A tryptophan in a loop, just past a short stretch of helix, was the landmark of this site on a YjbQ family protein from Methanosarcina sp. The binder set against it was a nanobody of 116 residues.

The target sequence was: MPVETREISVTAKEDCGIVNITEMVSEEVENSKIRSGTVTVFCIGSTGAITTMEFELNLSKDVEETLNELIPLNKDYHHHKTWGDFNGGSHLRSLIVGPSLTVPFVEKKLTLGTWQQIVYINFDRIKKVRKIVLQIIGEF

The starting nanobody was: EVQLVESGGGLVQAGGSLRLFCAASGFTVSDYDTAWLRQAPGKRREWVALINPVGKINYADSVKDRFTISRDNAKNTVSLQMNSLKPEDTAIYFCARKDDVIPVLWGQGTQVTVSS

Computed backbone of the complex, before any changes:
Amino acid sequence: MPVETREISVTAKEDCGIVNITEMVSEEVENSKIRSGTVTVFCIGSTGAITTMEFELNLSKDVEETLNELIPLNKDYHHHKTWGDFNGGSHLRSLIVGPSLTVPFVEKKLTLGTWQQIVYINFDRIKKVRKIVLQIIGEF
Amino acid sequence: EVQLVESGGGLVQAGGSLRLFCAASGFTVSDYDTAWLRQAPGKRREWVALINPVGKINYADSVKDRFTISRDNAKNTVSLQMNSLKPEDTAIYFCARKDDVIPVLWGQGTQVTVSS
């Protein structure tokens, strides 16, 4: 079964920056030789996350507010004793949301719903360039 | 060749001061988190201070207001100014490069001994 591995770089603001990466993923699938299969979208690093949502401003505010209530970044987590980087909440958010997802595609089209975009979320306490691996597996 | 080398350790009387240096080679120190940690005899290693790529600094409560971490990008070094030293500060002090993606890089350590 053919496999193509691609890498993209995305920058998002600290704490809860959300970036719609749907077009970047779709372009890499379109540019591949694989016509139908799956693409795995994987965030390299333990303070970022990959998921789907309706990408619009009000839901983005709700995401940030909800995470601030459930997993506050300014809480003094046990993890802070390991390195003193004060990013314990960033790690917890990442492991709960998850660092990856797999999206099926048929005839080069991602099988996303109308209101479903692939997003990268930066939970780290700094803005950073994040590497995201796209692994495309399928048939010609 | 990628390495960290600590220096500046030694013997000092309580209430005294020491300055530790961490020299980085093979990489740019400001691209990564740099932490100072220490390990006293019979105890586990504990973090002391950290400086991140954008210059944000954090200290452990036990050293806050006594220790100052700083970074010199021109010399590619990180230093730890230690004031008002106490016998409980006696430890081997390590610098470490920390990153979200690559493995932690440790120095060999430098001994700090504070006599009463």

Nothing was measured in a lab; the structures and the verdict on every change all came from computer prediction. Residues were numbered sequentially along each chain, without an antibody numbering scheme.

That tryptophan, the target's Trp83, lay against the nanobody's Leu37, Trp47 and Trp106 from the framework, Leu50 from CDR2, and Lys98 and Val104 from CDR3. Elsewhere, CDR3 reached the target's loop around Gly45. Each candidate was built from, and compared with, the best design so far, which we will call the baseline.

The first candidate, Asp100Ser in CDR3, was predicted to weaken binding. The aspartate had rested on the target's Gly45, hydrogen-bonded to Ser46 and its backbone, and formed a salt bridge with Arg130, despite the like charge of Asp124 nearby. Serine is shorter and neutral, so it could not have kept that bridge, though the model gave no reliable placement in which to check.

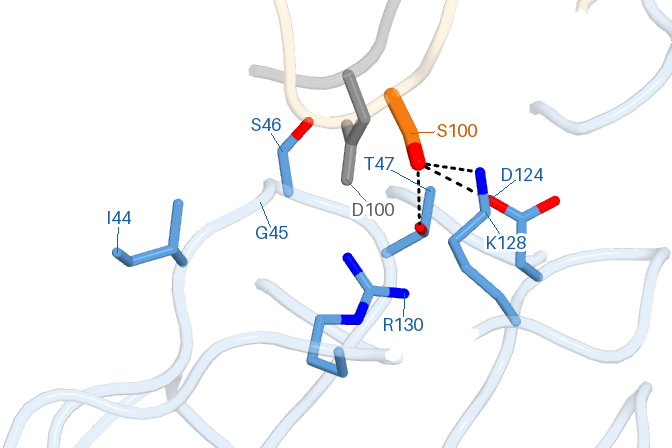
Asp100Ser near the target's Gly45, Ser46 and Arg130, with the old side chain gray, the new one orange and target residues blue. These views use one predicted model apiece and draw its polar contacts as dashes; the text goes by what most predictions agree on, which may be fewer bonds.

With Leu50Lys in CDR2, the nanobody became far less likely to bind, by the model. Leucine had lain against the target's Trp83, Gly84 and Asp85. Lysine might seem a natural partner for Asp85, but no dependable complex emerged. Perhaps a long, charged side chain was hard to accommodate so close to the loop.

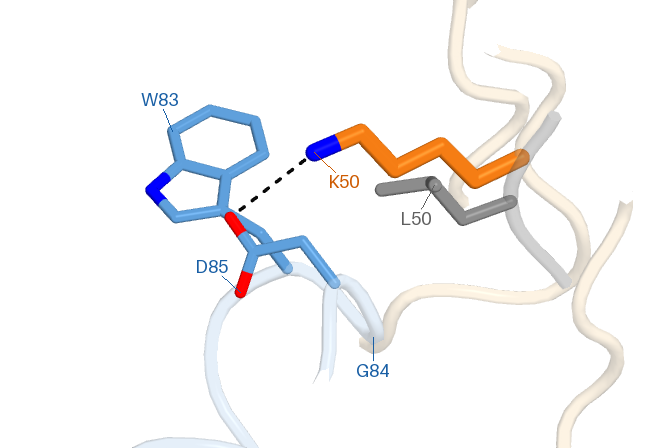
Leu50Lys beside the target's Trp83, Gly84 and Asp85.

Val101Ser, in CDR3, was expected to be a stronger binder. Valine had only grazed the target's Ile44, whereas serine settled against it, and the nanobody's Asp99 gained a salt bridge with the target's Lys128. The smaller residue may have let CDR3 sit closer. This became the baseline, and in it Asp100 also reached the target's Thr47 and Lys128.

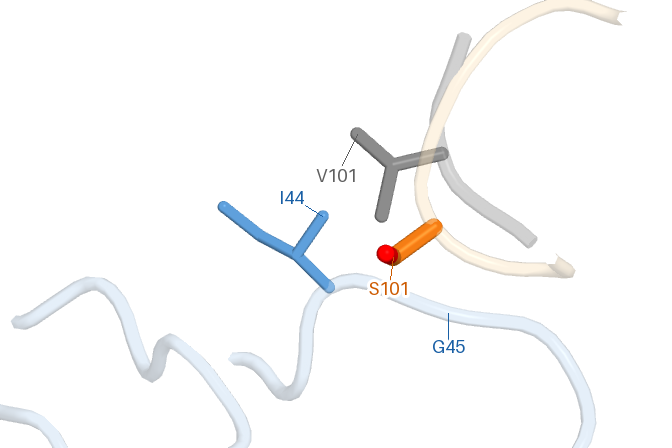
Val101Ser next to the target's Ile44 and Gly45.

Next came Lys98Phe with Asp99Asn, both in CDR3, and the modelled interaction got much weaker. Lys98 had leaned on the target's Trp83 while pairing with Asp85, and Asp99 had paired with Lys128. Both charges were gone and the model could not place the nanobody with confidence, but the damage could not be assigned to either substitution alone.

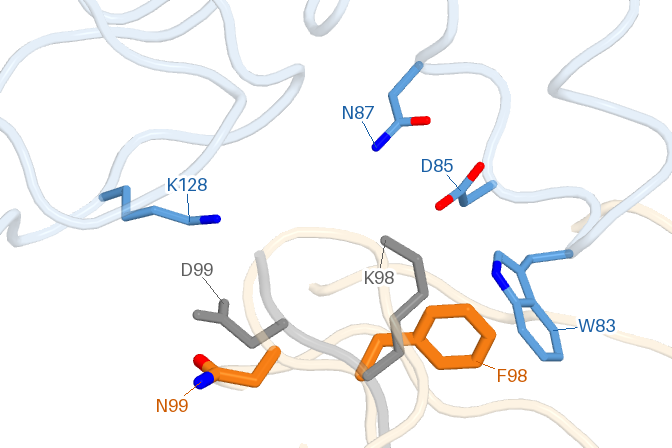
Lys98Phe and Asp99Asn with the target's Trp83, Asp85, Asn87 and Lys128.

Asp100Leu was predicted to weaken binding sharply. In the baseline, the aspartate hydrogen-bonded to the backbone of the target's Ser46 and Thr47 and to the Thr47 side chain, and it bridged to Lys128 and Arg130. Leucine has a similar branched shape but none of that polar chemistry, which probably explained why no convincing arrangement was found.

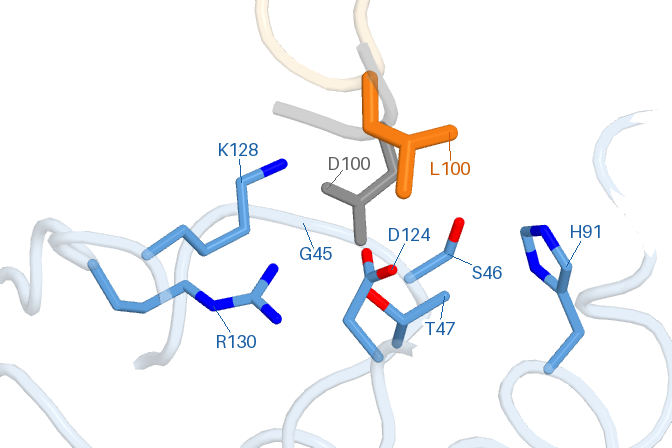
Asp100Leu among the target's Ser46, Thr47, Lys128 and Arg130.

A candidate combining Asn58Lys in CDR2 with Lys98Phe was expected to be a much weaker binder. Asn58 had hydrogen-bonded to the backbone of the target's Gly84 and touched Phe86, while Lys98 had met Trp83 and Asp85. The new complex was too uncertain to read. Phenylalanine at 98 was common to both unsuccessful pairs, which made it a suspect, but it was never tested alone.

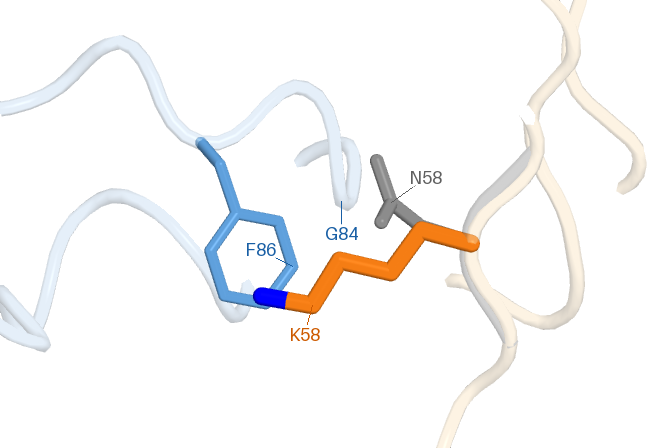
Asn58Lys near the target's Gly84 and Phe86, with the variant laid onto the earlier design's pose.

Asp100Trp left the nanobody far less likely to bind, by the model, and without a trustworthy position on the target. A large, neutral ring presumably could neither fit where the aspartate had nestled against the target's Gly45, Ser46 and Thr47 nor replace its salt bridges.

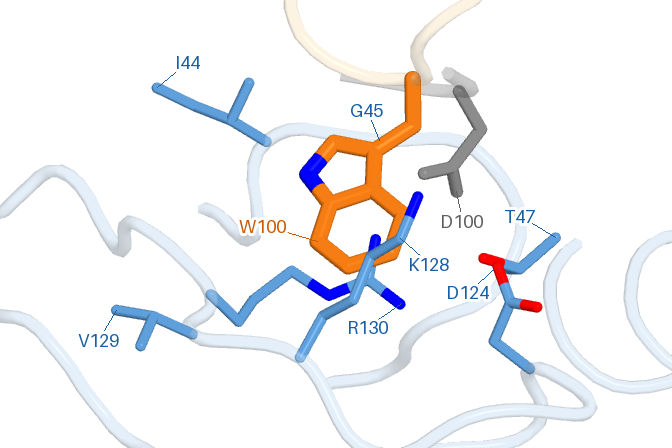
Asp100Trp with the target's Gly45, Thr47, Lys128 and Arg130.

With Asn58Tyr, the modelled interaction got weaker. Tyrosine still touched the target's Phe86, but the hydrogen bond to the Gly84 backbone disappeared. Bringing two aromatic rings together apparently did not make up for losing the small amide in this setting.

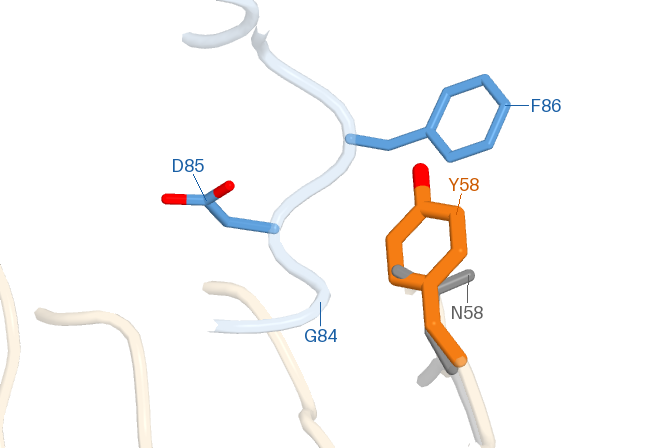
Asn58Tyr beside the target's Gly84, Asp85 and Phe86.

Lys98Gly was predicted to weaken binding greatly, and it yielded no reliable complex. Removing the side chain took away both the contact with the target's Trp83 and the salt bridge to Asp85. Glycine may also have loosened the base of CDR3, and this candidate could not separate those effects.

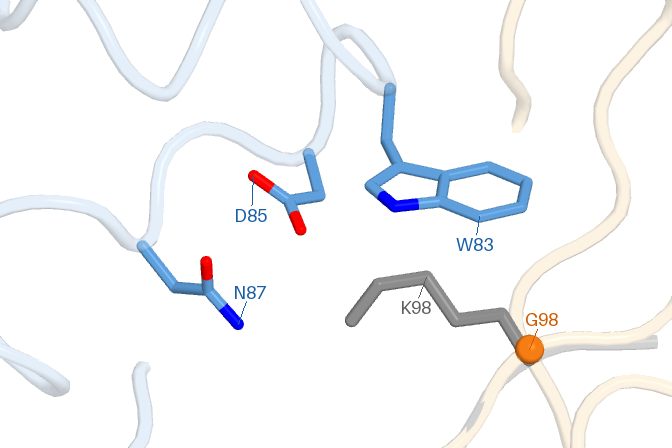
Lys98Gly near the target's Trp83, Asp85 and Asn87.

Ala35Pro, in CDR1, made the nanobody more likely to bind, by the model. Alanine had scarcely reached the target's Trp83, while proline's ring rested against it. The extra nonpolar surface plausibly filled out the pocket around the tryptophan. This substitution joined Ser101 in the baseline.

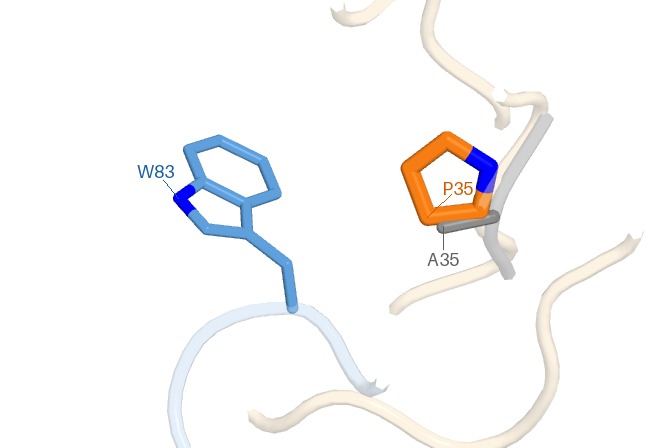
Ala35Pro beside the target's Trp83.

Leu50Asn together with Lys98Val was expected to give a stronger binder. Leucine had by then been touching the target's Gly84 and Asp85; asparagine stayed against Gly84 and hydrogen-bonded to its backbone, while the nanobody's Asn58 lost its own bond to that backbone. Valine kept the contact with Trp83 but gave up the salt bridge to Asp85, so that bridge was dispensable, at least in this combination. Neither substitution could be credited alone, and both were carried into the baseline.

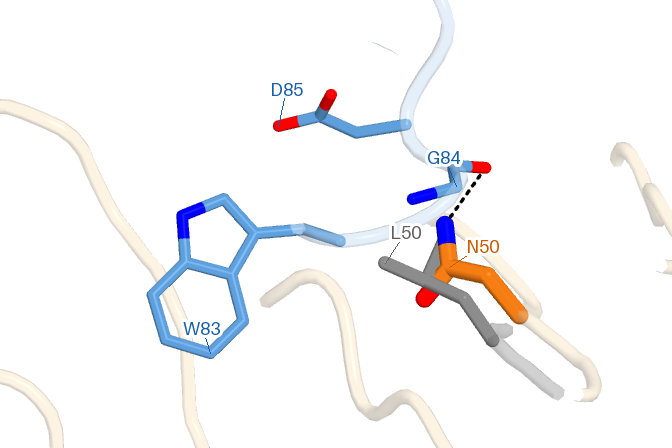
Leu50Asn with the target's Trp83, Gly84 and Asp85.

For Asp100Glu, the modelled interaction got much weaker. Yet glutamate kept the hydrogen bonds to the target's Ser46 and Thr47 and the salt bridges to Lys128 and Arg130. The nanobody's Lys56 did come near the like charge of the target's Arg125, hinting that the longer side chain had shifted the fit, but the contacts did not really explain so large a drop.

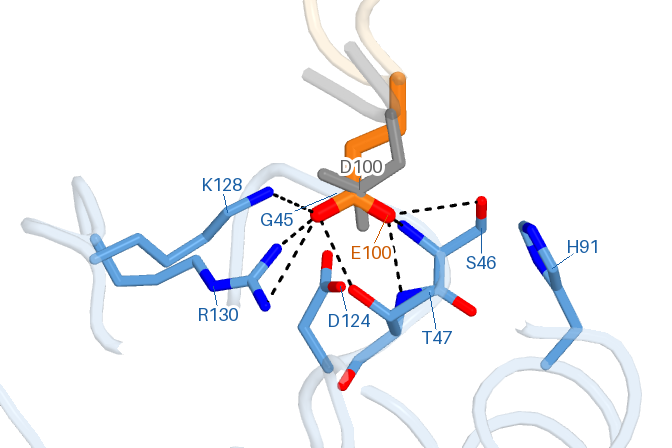
Asp100Glu among the target's Ser46, Thr47, Lys128 and Arg130.

Asp100Asn was predicted to weaken binding. Asparagine, nearly the same size as aspartate, hydrogen-bonded to the target's Ser46 backbone, Thr47, Asp124 and Arg130. It removed the like-charge pairing with Asp124 but lost the salt bridges, suggesting that the negative charge was worth more than it cost.

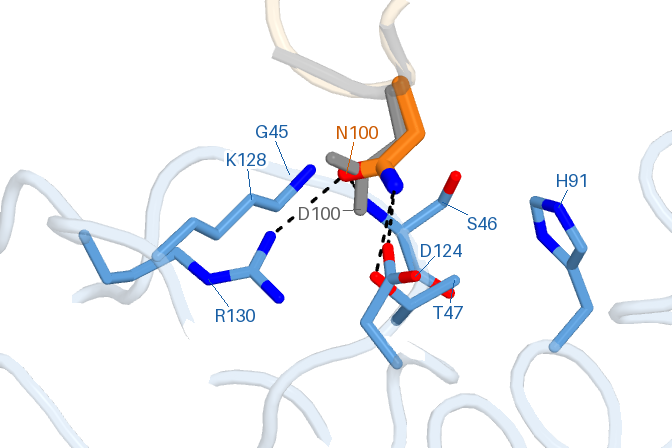
Asp100Asn with the target's Ser46, Thr47, Asp124 and Arg130.

Asp33Phe, in CDR1, was expected to be a far weaker binder. The aspartate had sat near the like charge of the target's Asp85, and phenylalanine replaced that apparent repulsion with contacts to Asp85 and Ile126. On contacts alone this looked like a gain, so the cause remained unclear; covering a charged group with a nonpolar ring may have been costly.

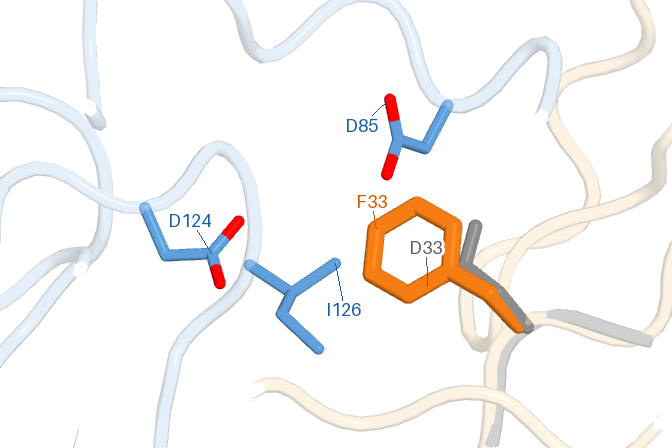
Asp33Phe near the target's Asp85, Asp124 and Ile126.

With Asp100Tyr, the nanobody was much less likely to bind, by the model. Tyrosine lay against the target's Ile44, Gly45, Lys128 and Arg130 and hydrogen-bonded to the backbone of Val129. However, the salt bridges and the bonds to Ser46 and Thr47 were gone, and the nanobody's Ser101 left Ile44. The ring seemed too bulky for the spot the aspartate had occupied.

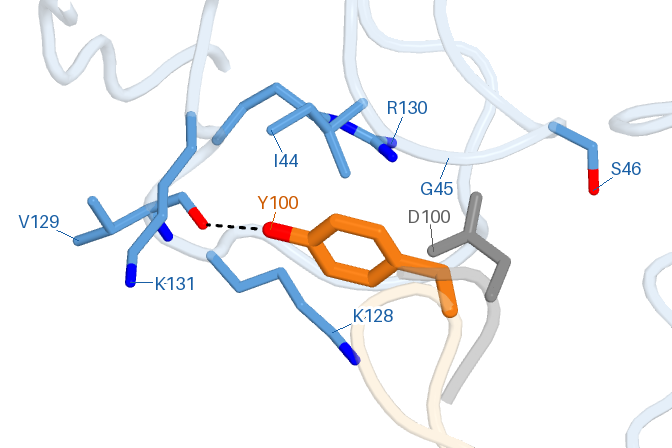
Asp100Tyr with the target's Ile44, Gly45, Lys128, Val129 and Arg130.

The best design overall therefore carried Ala35Pro, Leu50Asn, Lys98Val and Val101Ser. It was expected to be a far stronger binder than the starting nanobody, and its interface was predicted with confidence.

Its sequence was: EVQLVESGGGLVQAGGSLRLFCAASGFTVSDYDTPWLRQAPGKRREWVANINPVGKINYADSVKDRFTISRDNAKNTVSLQMNSLKPEDTAIYFCARVDDSIPVLWGQGTQVTVSS

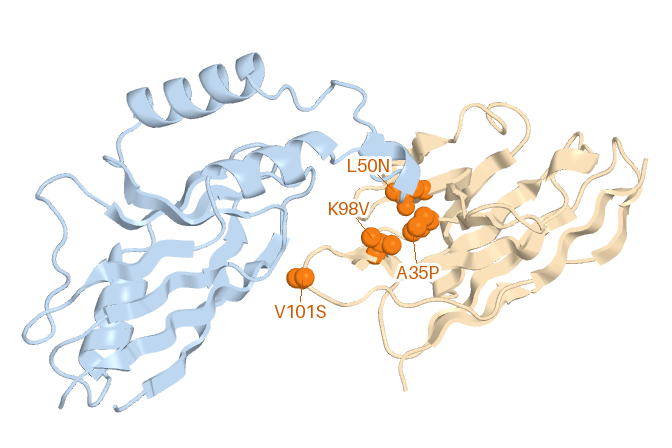
The whole final complex, with the target pale blue, the nanobody pale orange and the side chains that differ from the start as orange spheres.

So what did this target want? The predictions favored a nonpolar pocket around its Trp83, formed by the nanobody's Pro35, Leu37, Trp47, Val98, Val104 and Trp106, with Trp47 also hydrogen-bonding to the backbone of the target's His80 and Lys81. They favored small amides along the target's Gly84 and Phe86, at nanobody positions 50 and 58, although Asn50 was only seen together with Val98. In CDR3 they favored a small serine at 101 against the target's Ile44, kept Asp99 facing Lys128, and above all preferred aspartate at 100, whose short reach and negative charge appeared to suit the target's Ser46, Thr47, Lys128 and Arg130.

The things to avoid, by the same predictions, were any of the replacements tried at 100, even glutamate, along with lysine at 50, glycine at 98, and aromatic rings at 33 and 58 and possibly at 98.